Mutations in a minibinder against interleukin-1

The target was interleukin-1 from Sauria: IMDLPTPFIFTLRDVKQKVVRLQSNNLVAETSNSDPEKLSVVPNRFVQGKQYPIILGVQGGSSCLSCGTSAQPKLQLEVSNKQIMELFEDKEQATRFTFHNIPEGSTHRFESAAYPGWFLCTSQKSSEPIHITNRMGETEITEFYFNRILT

The starting minibinder was: GKFAYEVDLDVPEDMTEESLFFKAQLGLLKYAEKKGVSKKESKSKFKKLAKMNSDEVVALIKELKEELAQ

The predicted pose of the binder on its target:
Amino acid sequence: IMDLPTPFIFTLRDVKQKVVRLQSNNLVAETSNSDPEKLSVVPNRFVQGKQYPIILGVQGGSSCLSCGTSAQPKLQLEVSNKQIMELFEDKEQATRFTFHNIPEGSTHRFESAAYPGWFLCTSQKSSEPIHITNRMGETEITEFYFNRILT
Amino acid sequence: GKFAYEVDLDVPEDMTEESLFFKAQLGLLKYAEKKGVSKKESKSKFKKLAKMNSDEVVALIKELKEELAQ
């Protein structure tokens, strides 16, 4: 292990102002003034492509957002033996945990590295789990405010 | 090296604050890999970066750009 970055801490809110929070083992987007989940963020230095390949963790990086473990693209929090810093060092496993953070003015989109063309999204309805979609510009919300929290 | 791609250290005027932090983090990783920085020094640099504001990060990116150009 050569270099171990300190994760950045961010919060996530969609452009309709729904905050992303952890409820049970799901990240949900809800209309609320409650504090959002503090996401741990590290880069993936192995994935080539669009700007800023990153891995997103919850609960200090003990569970990470993943896609690509099923027959079709599906977002999930993987409760596994691998914490975010272990994924940082794991070239073979990191891809399914990687999103390309794509800034567009003041907002961001998050494209799955494992499934190009699929983006992190929220439903229009409050309190629904976040998920991924390839149907850009339809009903799902794919633009987020992604704000750093100093620790 | 262990990077799959070159790290872009240009800082356009309209770059978001969040993108600055990611660019700095990747730049510092590339710097540590290329210059063979010790594990202790690397850890210290990343802890410092995690507490920087936007102006400090811009200054760091410019420094890293110069260091990596040599």

All structures and outcomes here were computed from predicted binding interfaces, not measured.

Variant E18→S was predicted to enhance affinity and became the running best. The glutamate, in the binder's first helix, had rested against target F10 and H108. Serine kept F10, reached target F146 and hydrogen-bonded to H108, as binder T16 now did too. The shorter side chain probably let this end of the helix settle closer.

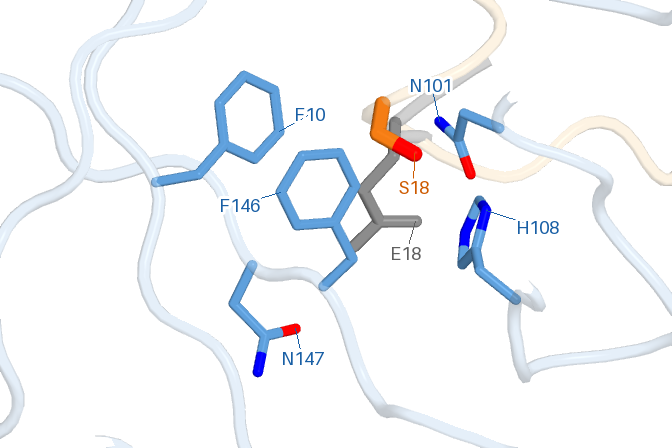
E18→S near target F10, H108 and F146, with the old side chain gray, the new one orange and target residues blue. Here and below, any dashes link polar atoms that lie close in one sampled model; only those that persist from model to model count as bonds in the text.

Under the F3→Y + A4→M + E17→V + S42→N variant, the predicted interaction was strongly disfavoured. Binder F3 and A4 had held target R45, E17 had formed a salt bridge with target R148, and S42 had hydrogen-bonded to target D3. The variant could not be placed reliably, so the damage cannot be traced to one mutation.

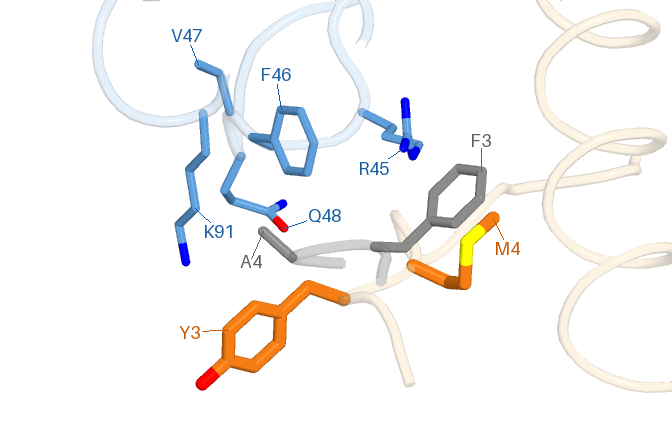
A4→M and F3→Y laid onto the earlier pose, near target R45, F46 and Q48.

Here F22→A lowered predicted binding. From the first helix, the ring had reached a hydrophobic patch formed by target F8, F10, V41, Y52, I54 and F146. Alanine touched only Y52, and presumably left too much of that surface uncovered.

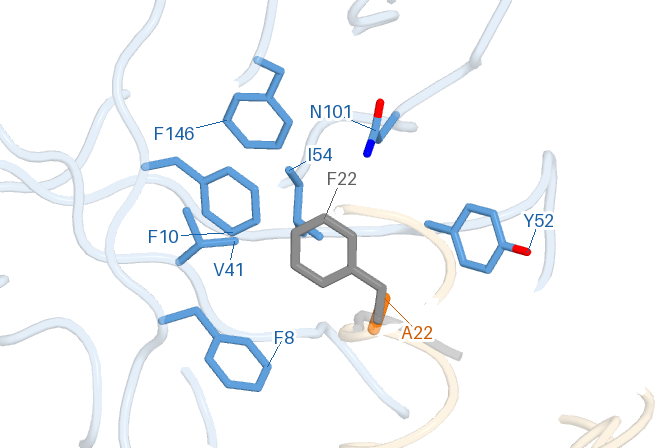
F22→A among target F8, F10, V41, Y52, I54 and F146.

The S18→T + F22→Y + L26→F + S42→P variant, built from the running best, was predicted to be the weaker binder. Tyrosine hydrogen-bonded to target N101 but lost much of the hydrophobic patch, while proline, in the second helix, gave up target D3 and may have strained the helix. Binder T18 and F26 both stayed engaged, though no mutation's effect was isolated.

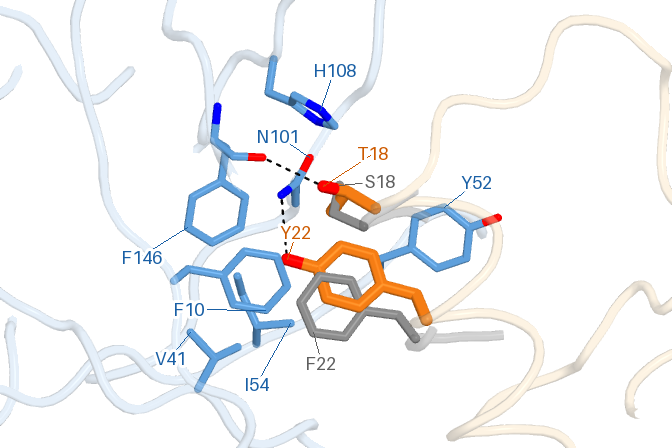
F22→Y and S18→T near target F10, Y52, N101 and H108.

Variant G1→Q + Y5→G + L26→I + L49→V was computed to lower affinity. Binder Y5 had lain along target R45, V47 and Q48, whereas glycine only grazed Q48, and neighbouring binder A4 lost its backbone hydrogen bond to R45. Since binder I26 and V49 kept their partners, a loosened N-terminal loop is the likeliest explanation.

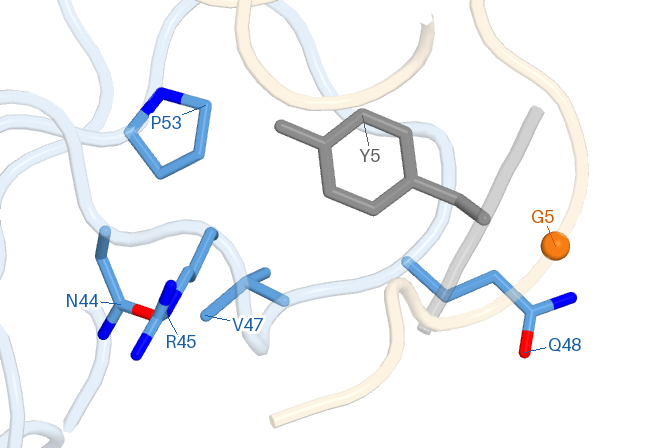
Y5→G beside target R45, V47 and Q48.

With E67→L, the modelled interaction was essentially unaffected, and the mutation was not kept. This position in the binder's third helix made no lasting contact with the target as either residue.

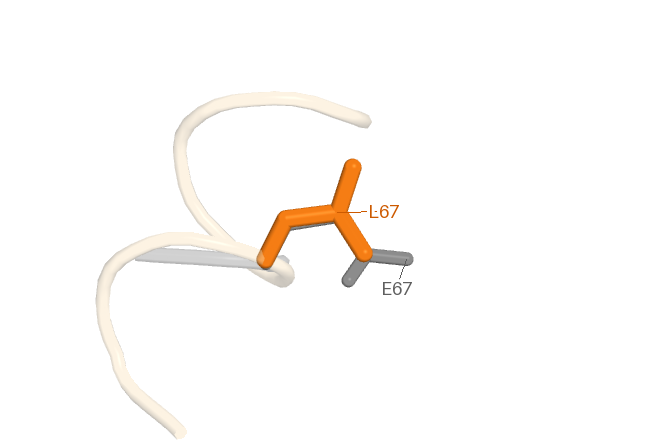
E67→L, with no target residue close enough to draw.

Here A4→S + S18→E + V58→A + E67→L reduced predicted binding. Binder position 4 let go of target R45 and F46. The restored glutamate hydrogen-bonded to target H108, but binder T16 no longer did, consistent with a small residue suiting position 18. Neither third-helix mutation had a steady partner on the target.

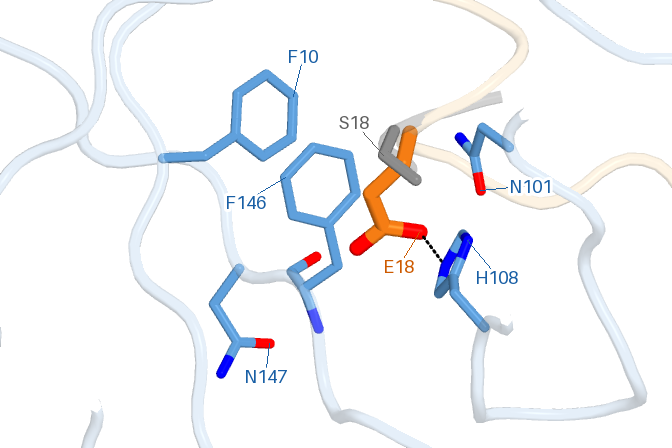
S18→E near target F10, H108 and F146.

The F21→E variant came out weaker than the running best in predicted binding. Glutamate, in the first helix, still touched target F8 and R148 and even added a salt bridge to the arginine. That apparently did not repay the cost of replacing a nonpolar ring with a charge beside F8.

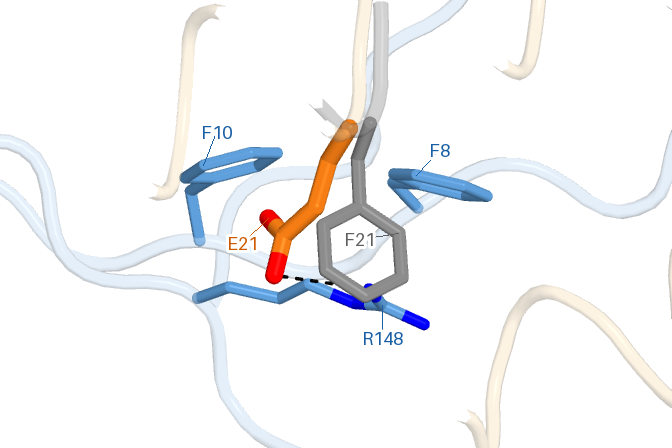
F21→E beside target F8, F10 and R148.

Variant Q25→M was predicted to enhance affinity greatly and was carried forward. The glutamine, in the first helix, had sat among target P5, F8 and P43, and methionine retained the last two. These nonpolar side chains offer an amide little, so a flexible hydrophobic residue probably fitted better. Binder S18 also gained a hydrogen bond to the backbone of target F146, although the N-terminal loop lost contacts with target R45.

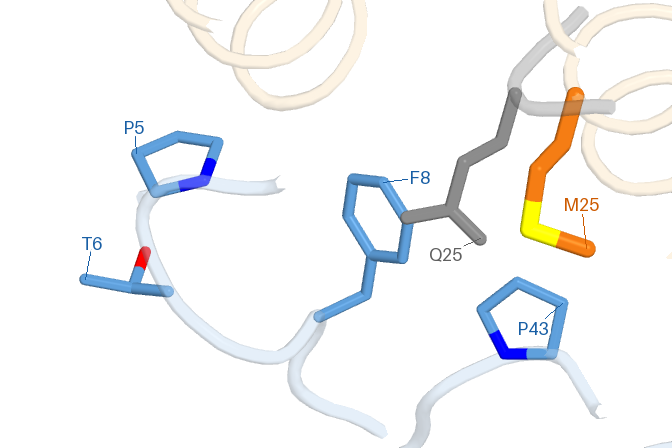
Q25→M among target P5, T6, F8 and P43.

Under A50→H, the computed interaction was disfavoured. Alanine, late in the second helix, had touched target F8 and bonded through its backbone to target R148. Histidine kept both and added hydrogen bonds to target T6 and P7, while binder S42 lost its bond to target D3. The contacts do not readily explain the decline.

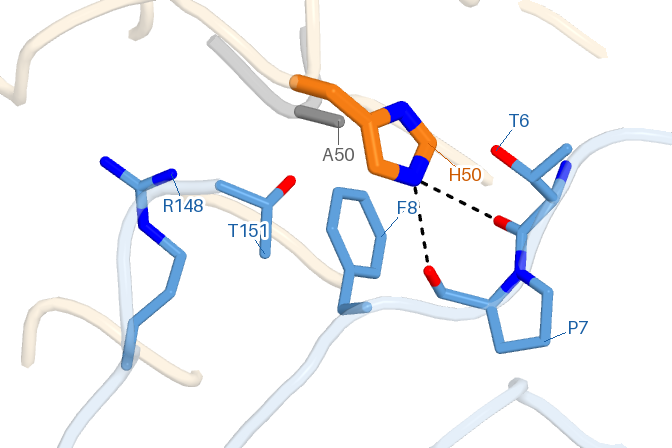
A50→H near target T6, P7, F8 and R148.

Here F22→L raised predicted binding, giving a new running best. Leucine kept target Y52 and met N101, giving up the ring's other contacts, while binder L29 gained target F88. Given the earlier alanine result, a medium-sized hydrophobe may have kept enough bulk while letting the helix seat better.

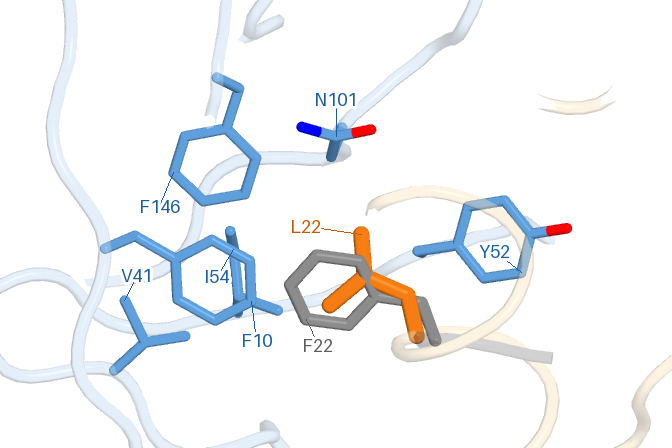
F22→L near target F10, Y52, I54 and N101.

The F21→M + E41→K + K43→R + A50→H variant was built from the running best and, as the stronger predicted binder, replaced it. Methionine preserved contact with target F8 and R148, arginine preserved the salt bridge to target D3, and binder K41 had no steady partner. Histidine again bonded to target T6, and binder A4 regained its backbone bond to target R45. Histidine alone had been unfavourable in an earlier background, so the credit belongs only to the combination.

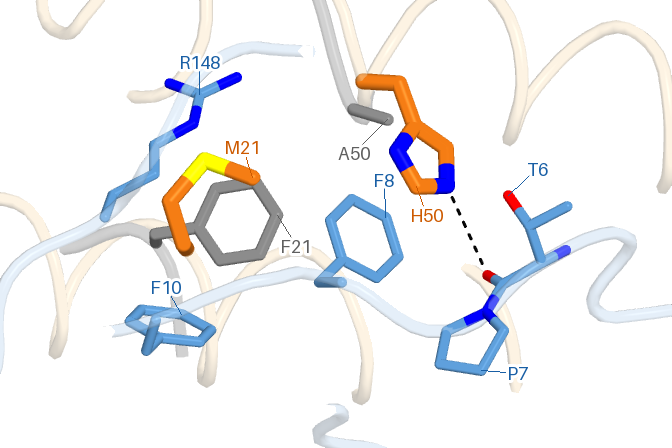
A50→H and F21→M near target T6, F8 and R148.

Variant K23→A was modelled as affinity-lowering. Both residues touched target Y52 from the first helix, but lysine's long aliphatic stem may have covered the ring better. Binder S18 also lost its hydrogen bond to target H108.

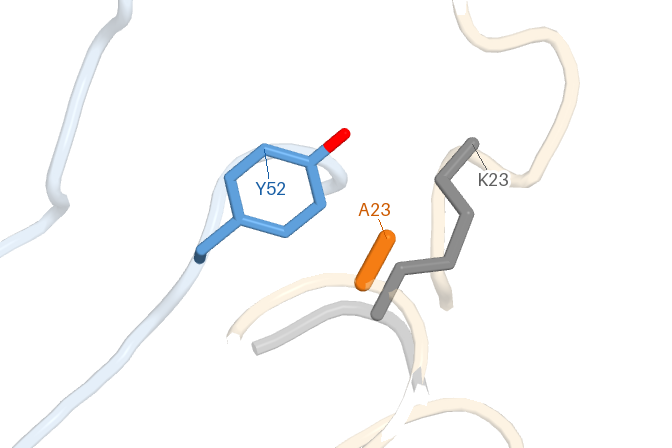
K23→A beside target Y52.

With F3→M + F46→D + K51→V + M52→L, interaction was predicted to be heavily disfavoured, and no reliable binding orientation emerged. Binder F46, in the second helix, had nestled against target L4, P5 and F8. A carboxylate in that greasy site is the obvious suspect, but the other mutations also altered residues next to target R45 and R148.

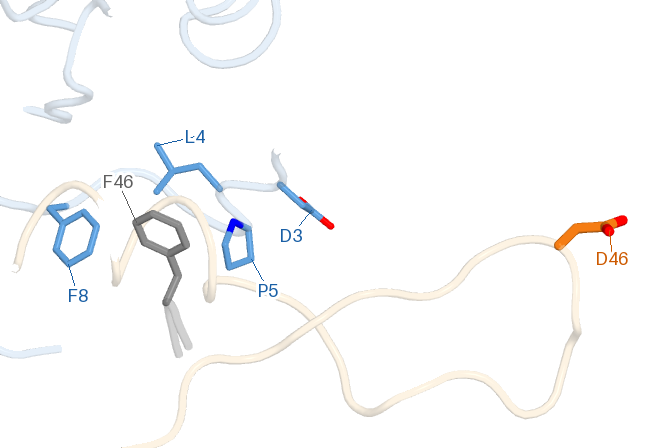
Binder F46→D laid onto the earlier pose, near target D3, L4, P5 and F8.

Here L49→Q sharply lowered predicted binding. Leucine, in the second helix, had leaned on target F8 with its backbone bonded to target R148. Glutamine still touched F8 but exchanged that bond for one to the backbone of target T6. As at binder positions 21 and 25, a polar side chain seemed poorly suited to the surroundings of F8.

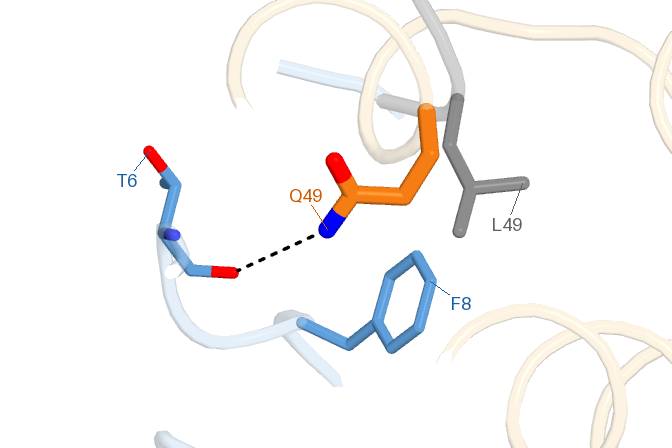
L49→Q beside target T6 and F8.

The S18→D + L29→D + S42→N + R43→L variant was predicted to bind far more weakly than the running best. Binder position 18 left target F10, H108 and F146 for N147 and R148, and position 29 lost target M2 and F88. Binder positions 42 and 43 both released target D3, removing a hydrogen bond and a salt bridge. With several anchors gone at once, their shares cannot be separated.

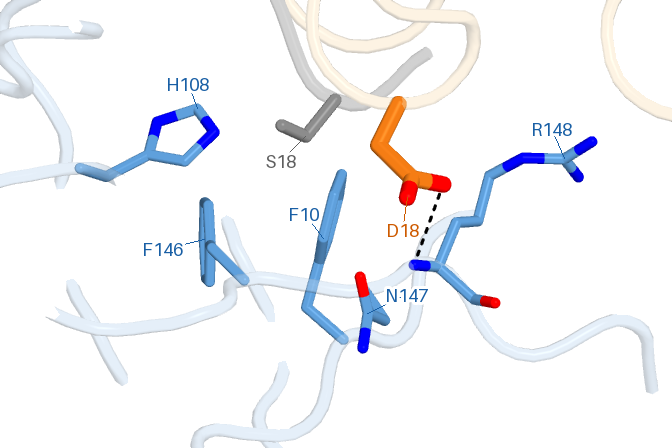
S18→D near target F10, H108, F146, N147 and R148.

Variant Y5→F + L22→K + L29→I + L49→V was computed to lower affinity greatly, and the binder shifted on the target. Lacking the hydroxyl, binder F5 lost the hydrogen bond to the backbone of target N44 and kept only R45. Lysine brought a charge against target Y52 and I54, and isoleucine lost target M2 and P43. Any of these could have contributed.

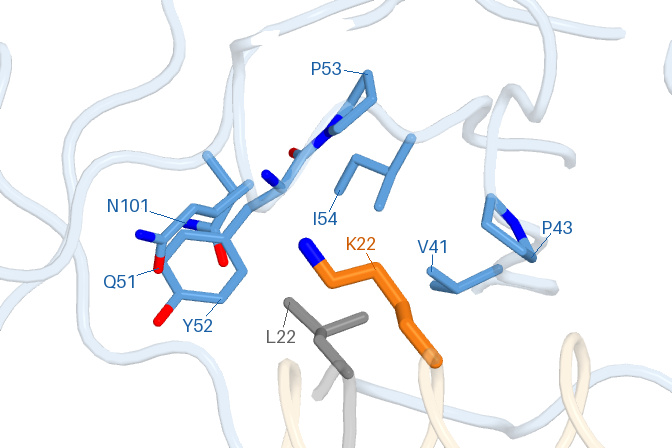
L22→K near target V41, Y52, I54 and N101.

The best design overall carried E18→S + F21→M + F22→L + Q25→M + E41→K + K43→R + A50→H and was predicted to bind far better than the start: GKFAYEVDLDVPEDMTESSLMLKAMLGLLKYAEKKGVSKKKSRSKFKKLHKMNSDEVVALIKELKEELAQ

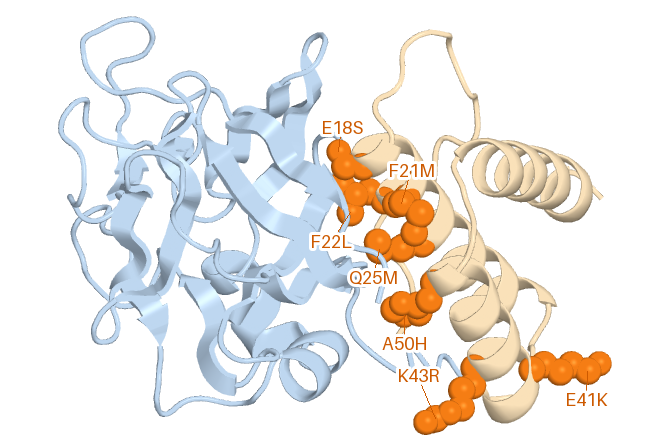
The final complex, with the target pale blue, the binder pale orange and side chains that differ from the start as orange spheres.

Taken together, the predictions favoured a hydrophobic face around target F8 and P43, supplied by binder M21, M25, L26, L29, F46 and L49, with methionine at 25 the clearest single gain. Against target Y52, they preferred leucine at binder position 22 to the larger phenylalanine, phenylalanine to alanine, and a long lysine to alanine at 23.

Around that core, the favoured design had a small serine at 18 bonding to target H108 and F146, S42 and a basic residue at 43 facing target D3, and backbone hydrogen bonds from positions 49, 50 and 52 to target R148. Binder A4 and Y5 lay along the target loop from N44 to Q48. The predictions argued against stripping these anchors, and against charged or amide side chains in the hydrophobic face, even where they offered a new salt bridge or hydrogen bond.